The binder covered a surface of the Iodobacter peptidylprolyl isomerase formed largely by loops, with contributions from helix and strand residues. Part of this surface was rich in phenylalanine, and part was a more polar loop containing a proline. All structures and binding changes described here came from computational prediction, not from experiment.

Target sequence: MKILSFLLSLFILASCASTDTRPKQYLVSHIMCTTEQEANQALLRVQAAEPFEDVAKAMSTDPGTKNKGGRIAQWSAADAFSANFANEVKQLNIGQISAKPVKTEFGWHIVRVDAIQ

Starting binder sequence: LIDKLEELAERLAERYRNKGLEADVDRKGNTKVFISIGAVIPQYLLIFKNDKVIIARRGKEEPVEFEYDENVDIDDLEEKIVEVVEQ

Predicted structure:
């Protein structure tokens, strides 16, 4: 009787610990450029310690985020992005900037993950 | 020509704002006008150049392009663009 009751309690605790299947949500910033060359220039400026937001305002071709310092306002699951962009977002840590420009159907992107939940 | 293209971009932005979408316009001097339609990253991005418009669509690898010159009929071009975006 006592052994069975203990095993049931342990089973319940293990089940509760593993049930969260919701996709991660991301806050993301980007700098979008028409060409890879322009995106590489943006990356070099950010790597040289210019604020990401200032480089986005100066260089981004995305009208929706340029004047917001490249911030995408909404929490988004990775599948809300184009495939290559989504793959890069999933590989970055919080505060990390993509090491190379990312190609999408819209151009070339420098990507930063701002938050994960 | 670029002034007419910016006017067209603003008309398209208003059209899609009236449909409940985010839409934003940015002009780069006298060479290009950009319009984004939709949230997150764009659902559509239109790039008006002096000789063509490029219409990039999320999930479509190939853009749609319409070539023109300085004599372009803005109303005809708008109709062509709307057909691509709304299909």
């Amino acid at each position: 009787m006592k052994i069975l009751s203990f095993l049931l309690s342990l089973f319940i605790l293990a089940s509760c610990a593993s049930t969260d299947t919701r996709p991660k949500q991301y806050l993301v910033s980007h700098i979008m450029c028409t060409t890879e060359q322009e995106a590489n220039q943006a990356l070099l400026r950010v790597q040289a310690a210019e604020p990401f937001e200032d480089v986005a305002k100066a260089m981004s071709t995305d009208p929706g985020t340029k004047n917001k310092g490249g911030r995408i306002a909404q929490w988004s699951a990775a599948d809300a992005f184009s495939a290559n962009f989504a793959n890069e977002v999933k590989q970055l840590n919080i505060g990390q900037i993509s090491a190379k420009p990312v190609k999408t159907e819209f151009g070339w992107h420098i990507v930063r993950v701002d938050a994960i939940q | 020509l670029i002034d007419k293209l910016e006017e067209l971009a603003e008309r398209l932005a208003e059209r899609y704002r009236n449909k409940g979408l985010e839409a934003d316009v940015d002009r780069k001097g006298n060479t290009k006008v950009f319009i984004s339609i939709g949230a997150v990253i764009p659902q559509y991005l239109l790039i008006f150049k002096n000789d063509k418009v490029i219409i990039a669509r999320r999930g479509k690898e190939e853009p749609v392009e319409f070539e023109y010159d300085e004599n372009v009929d803005i109303d005809d071009l708008e109709e062509k663009i709307v057909e691509v975006v709304e299909q």

In the starting model, binder strands 1 and 2 lay over the target loop running from T61 to K66. Binder V40, I41, P42, L45 and A56 covered a nonpolar patch made of target M32, I72, F81, F85 and F106. Nearby, binder R58 and G59 formed hydrogen bonds with target A80 and E105, respectively. Each variant carried one binder mutation and was compared with the incumbent, the best design up to that point.

## Variant 1: V25Y

Binder V25, in strand 1, only grazed target P63. With tyrosine in its place, predicted affinity rose, and V25Y was carried forward. The new ring also made only marginal contact with P63, so direct contacts did not explain the gain. An indirect effect on how the strand sat against the target loop was one possibility.

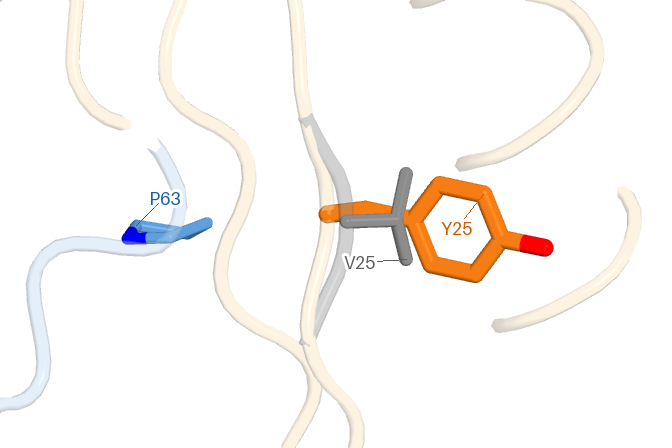
V25Y is shown beside target P63, with the old side chain in gray, the new one in orange and target residues in blue. In every panel, a dashed line is a polar contact in that particular model; the text goes by what most predictions agree on, which may be fewer bonds.

## Variant 2: I54E

I54, in binder strand 4, had no persistent contact with the target. Its replacement by glutamate was computed to be roughly neutral, and the incumbent was retained. The glutamate likewise stayed clear of the target, which probably explained the tolerance of a charge. Binder P42 lost its contact with target F106 at no evident cost.

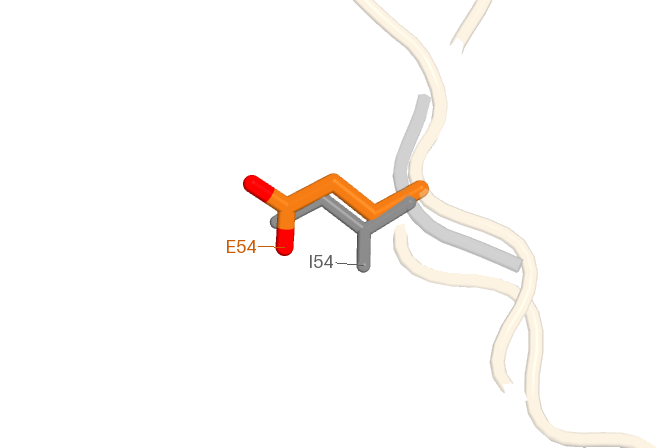
The close-up shows I54E, with no target residue near enough to be drawn.

## Variant 3: Y25L

The incumbent's Y25 lay at the fringe of target P63. Predicted affinity fell sharply on mutation to leucine, and tyrosine was kept. Leucine still brushed P63, but a hydrogen bond that the incumbent made from binder S36 to the backbone of target G64 disappeared. Position 25 may therefore have influenced the alignment of the neighboring strand, in a way that hydrophobicity alone could not supply.

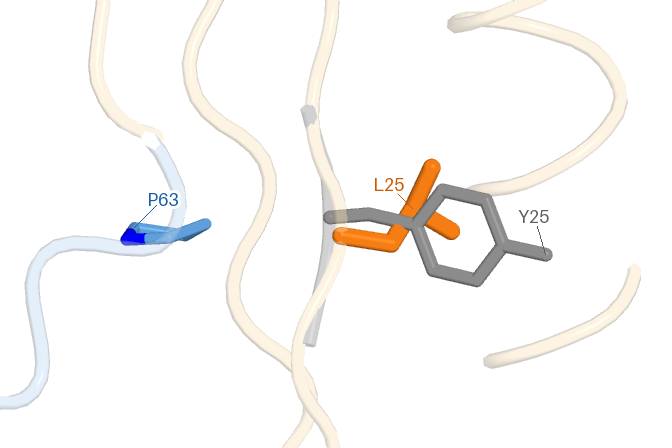
Y25L is shown with target P63.

## Variant 4: F34T

Binder F34, in strand 2, rested against target T61 and P63. Threonine at this position was computed to be unfavorable and was not adopted. It kept the contact with P63 but no longer reached T61. The broad phenyl ring presumably covered this stretch of loop better than a short, partly polar side chain could.

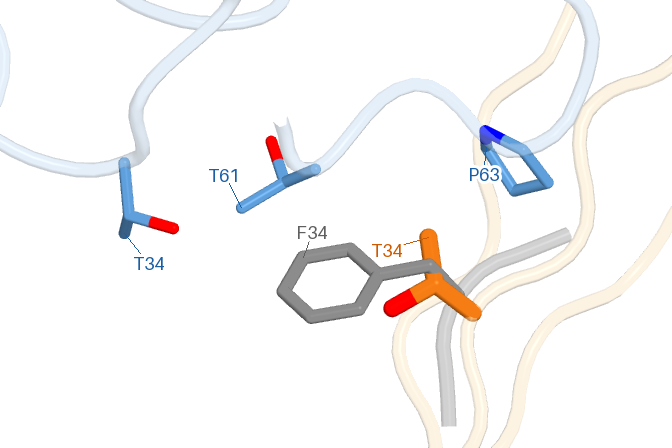
Binder mutation F34T is shown with target T34, T61 and P63.

## Variant 5: D24E

D24, in binder strand 1, lay against target P63 and G64. Lengthening it to glutamate left predicted affinity about the same, and the incumbent stood. Glutamate touched the same residues and carried the same charge, so the extra methylene apparently neither added a useful interaction nor crowded the loop.

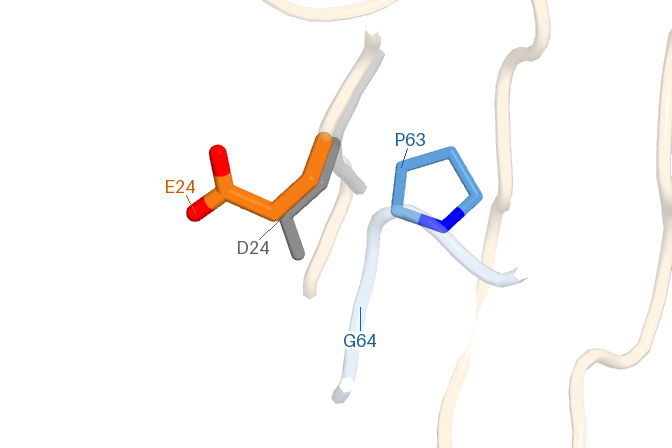
D24E is shown next to target P63 and G64.

## Variant 6: R58K

Binder loop residue R58 donated a hydrogen bond to the backbone of target A80 and leaned on target F106. Predicted affinity was essentially unchanged with lysine, so arginine remained. Lysine reproduced both interactions. A long aliphatic stem ending in a positively charged donor seemed sufficient here, with no specific need for the guanidinium group.

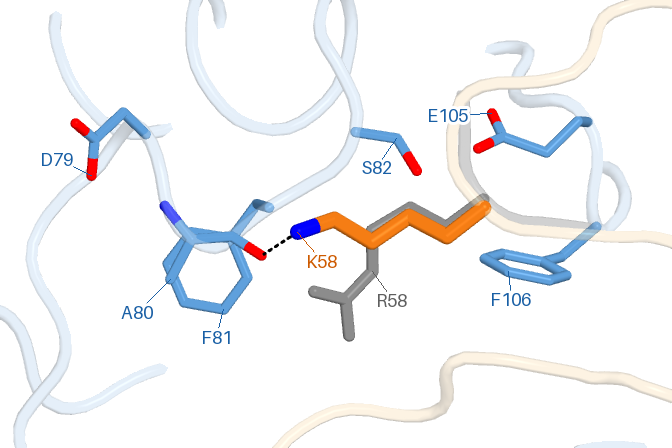
R58K is shown among target D79, A80, F81, S82, E105 and F106.

## Variant 7: A39V

A39, in the binder loop after strand 2, made only glancing contact with target Q74. The valine variant had lower predicted affinity and was set aside. Its contact with Q74 was equally slight, leaving the loss without a direct explanation. A β-branched side chain may have suited the conformation of this loop less well, and the loop also carried the interface residues V40 and I41.

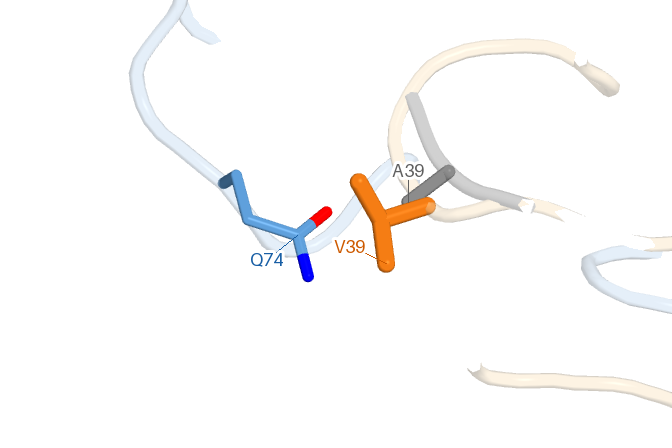
A39V is shown near target Q74.

## Variant 8: D26Y

Binder D26, in strand 1, contacted target P63 and K66 and formed a salt bridge with the latter. Mutation to tyrosine was computed to be favorable, making V25Y/D26Y the incumbent. Tyrosine kept contact with both residues but gave up the salt bridge. An aromatic ring can lie against a proline ring and the aliphatic part of a lysine, and such packing plausibly outweighed an ion pair that had to compete with water.

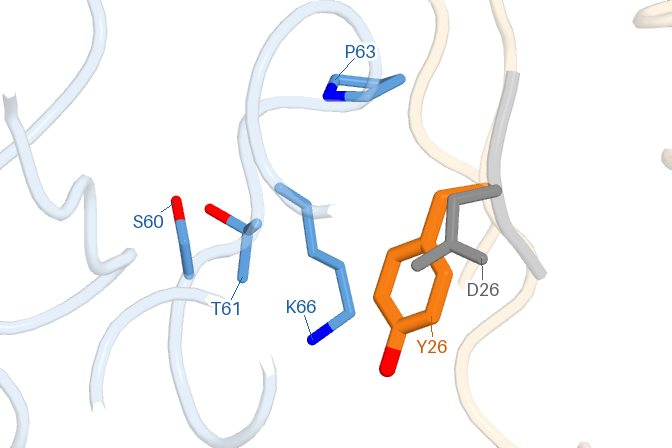
D26Y is shown with target S60, T61, P63 and K66.

## Variant 9: K19L

K19, in binder helix 1, did not consistently touch the target. Leucine produced no appreciable change in predicted affinity and was not carried forward. It also remained outside the interface, where added hydrophobicity presumably had no target surface to bury. The contact between binder P42 and target F106 again lapsed.

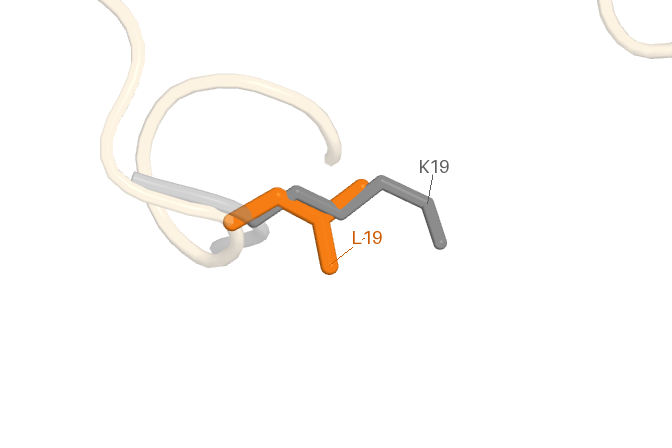
The view of K19L contains no target residue, as none lies close enough.

## Variant 10: S36E

Binder S36, in strand 2, sat against target P63 and hydrogen-bonded to the backbone of target G64. Glutamate was computed to be strongly unfavorable, and serine was retained. The variant could not be placed on the target with confidence, so its contacts could not be interpreted. A longer, charged side chain probably did not fit where the serine closely approached the loop, and the nearby target D62 may have added repulsion.

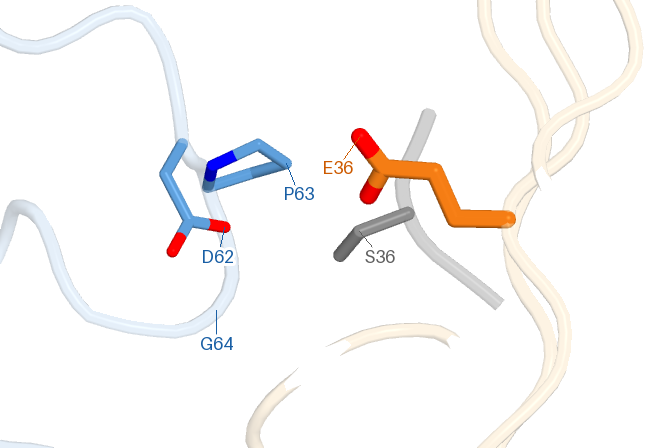
S36E is shown with target D62, P63 and G64.

## Variant 11: R57S

R57, in binder strand 4, only skirted target E105 and F106. When it was shortened to serine, predicted affinity held roughly steady, and the incumbent was unchanged. Serine was similarly peripheral to both residues, while binder P42 lost contact with F106. Despite its proximity to the acidic E105, the arginine's charge appeared to contribute little.

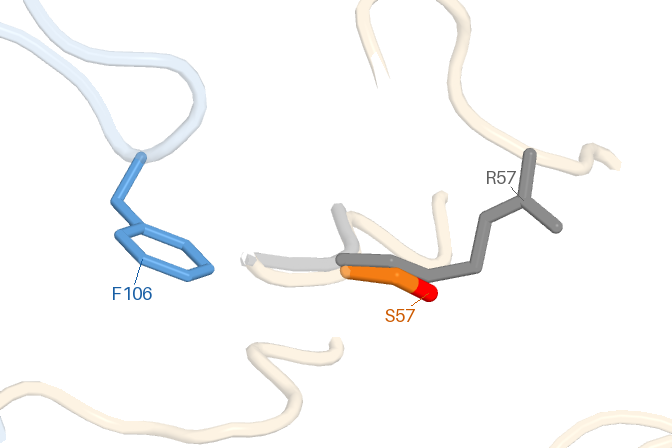
R57S is shown beside target F106.

## Variant 12: G59N

Binder loop residue G59 formed a hydrogen bond to target E105 through its backbone. Asparagine was computed to be about neutral and did not displace glycine. The hydrogen bond survived, although the packing of binder P42 against target F106 did not. Because the bond came from the main chain, it probably required only a residue able to adopt the same loop shape, and asparagine often accommodates conformations typical of glycine.

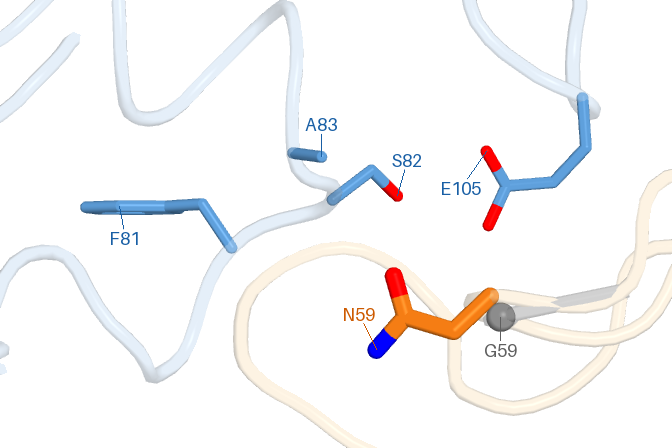
G59N is shown with target F81, S82, A83 and E105.

## Variant 13: Y44R

Y44, in binder strand 3, made minimal contact with target F106. Predicted affinity with arginine was comparable to that of the incumbent, which was kept. Arginine was just as marginal to F106, and binder I41 lost its contact with target F81. Position 44 thus seemed to lie at the edge of the aromatic patch, where a ring was not required.

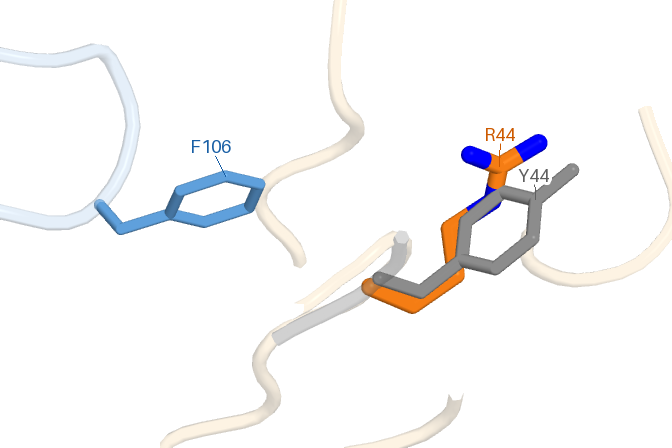
Y44R is shown next to target F106.

## Variant 14: K60P

Binder loop residue K60 lightly touched target E105. Introducing proline made little difference to predicted affinity, and lysine stayed. Proline had no lasting contact with the target, and binder P42 once more lost contact with target F106. The lysine's charge was apparently dispensable. So was the P42 contact, judging by its repeated loss in neutral variants.

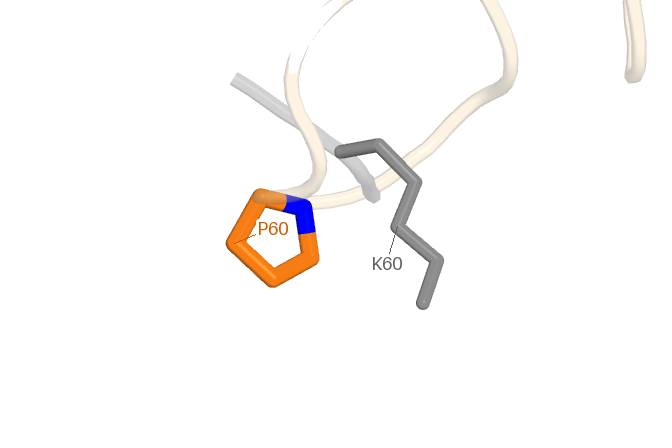
K60P is shown without target residues, since none is within drawing range.

## Variant 15: S36G

S36 of the binder contacted target P63 and bonded to the main chain of target G64. With glycine here, predicted affinity fell, and the mutation was discarded. Glycine had only faint contact with P63, and the hydrogen bond was gone. Together with S36E, this suggested that the site suited a small hydrogen-bonding side chain: removing it forfeited interactions, while a larger, charged one was more disruptive still. Glycine may also have loosened the strand.

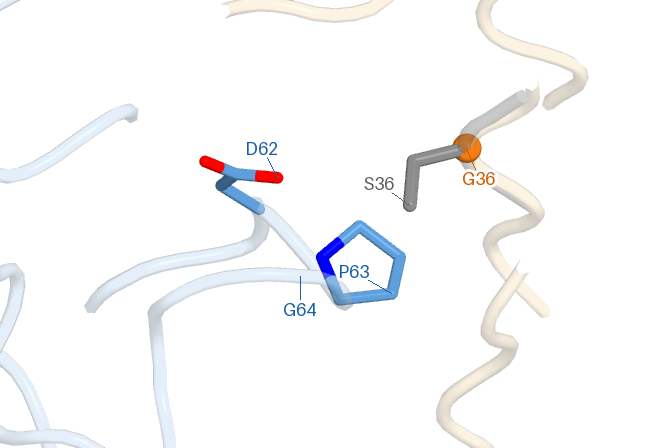
S36G is shown against target D62, P63 and G64.

## Variant 16: L45V

Binder L45, in strand 3, was nestled against target M32 and F106. Predicted affinity was much lower with valine, so leucine was retained. Valine still met F106 but fell short of M32. Elsewhere, binder V40 lost contact with target I72, and binder F34 gained contact with target T34. These changes suggested that the shorter side chain underfilled the nonpolar patch and allowed the binder to shift.

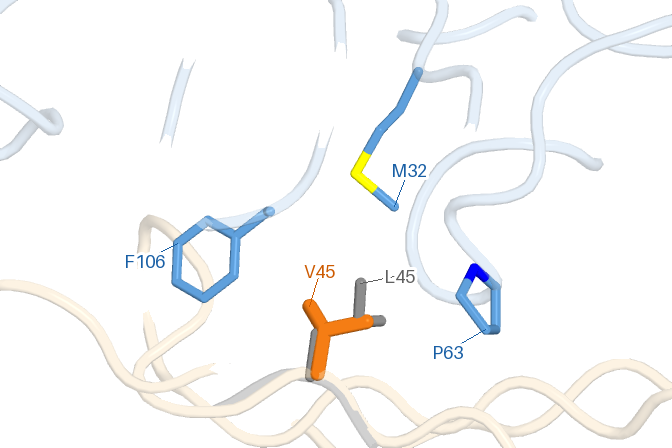
L45V is shown with target M32, P63 and F106.

## Variant 17: Y25M

Binder Y25 had only a slight direct contact, with target P63. Methionine was computed to be unfavorable, and the incumbent stood. The contact with P63 stayed slight, and binder Y26 gained a contact with target T61, but the hydrogen bond from binder S36 to target G64 was lost, as it had been with leucine. Tyrosine had thus outperformed valine, leucine and methionine, perhaps because it better supported the arrangement of strands 1 and 2 over the target loop.

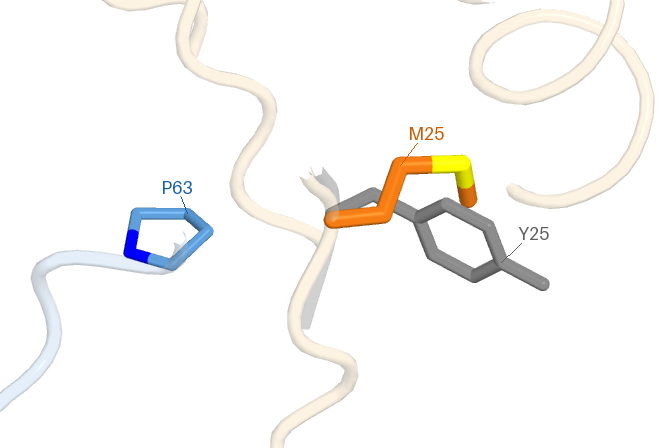
Y25M is shown near target P63.

## Variant 18: Y26E

The ring of binder Y26 lay against target P63 and K66. Exchanging it for glutamate lowered predicted affinity, and tyrosine was kept. Glutamate touched both residues and restored a salt bridge with K66. Both acidic residues tested here therefore paired with the lysine yet fared worse than tyrosine, supporting the inference that aromatic packing mattered more than charge pairing at this position.

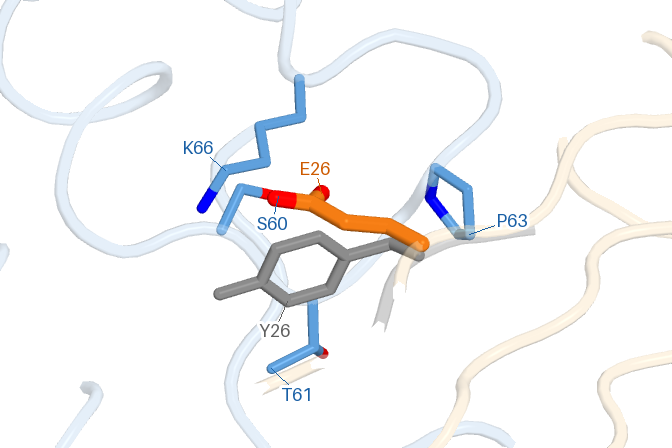
Y26E is shown with target S60, T61, P63 and K66.

## Final design and preferences of the target

The best design was V25Y/D26Y. Its predicted affinity was much higher than that of the starting binder, and its interface was modelled with confidence.

Final binder sequence: LIDKLEELAERLAERYRNKGLEADYYRKGNTKVFISIGAVIPQYLLIFKNDKVIIARRGKEEPVEFEYDENVDIDDLEEKIVEVVEQ

Besides the hydrogen bond from binder S36 to target G64, the final model showed a salt bridge from binder K28 to target E38 and a contact between binder V40 and target S76, all absent from the starting model.

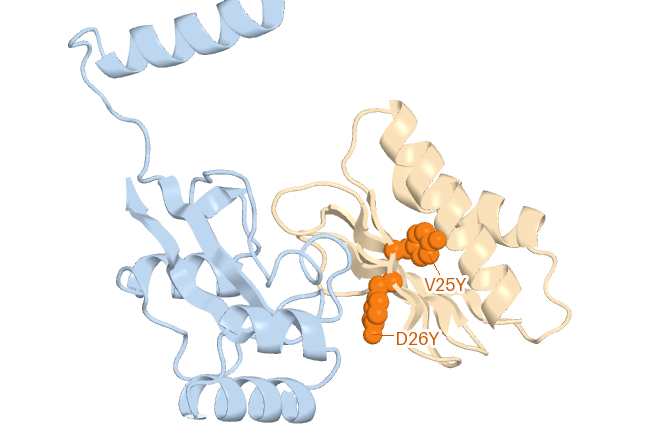
The final complex is shown with the target in pale blue, the binder in pale orange and the side chains that differ from the start as orange spheres.

Over the target loop around P63, the predictions favored aromatic side chains at binder positions 26 and 34 and a small hydrogen-bonding serine at position 36. They also favored tyrosine at position 25, apparently for an indirect reason. Either acidic residue served at position 24.

At the nonpolar patch, the predictions favored leucine at binder position 45, long enough to reach both target M32 and F106. Binder V40, I41 and A56 also covered this patch, although they were never varied. At its rim, arginine or lysine at position 58 could bond to the backbone of target A80, and glycine or asparagine at position 59 preserved the bond to target E105. Binder positions 19, 44, 54, 57 and 60 each tolerated the one mutation tested, without predicted gain.

The predictions argued against shortening binder L45 or F34, replacing S36 with glutamate or glycine, enlarging A39 to valine, or placing an aliphatic residue at position 25. They also disfavored trading the aromatic ring at position 26 for a salt bridge with target K66.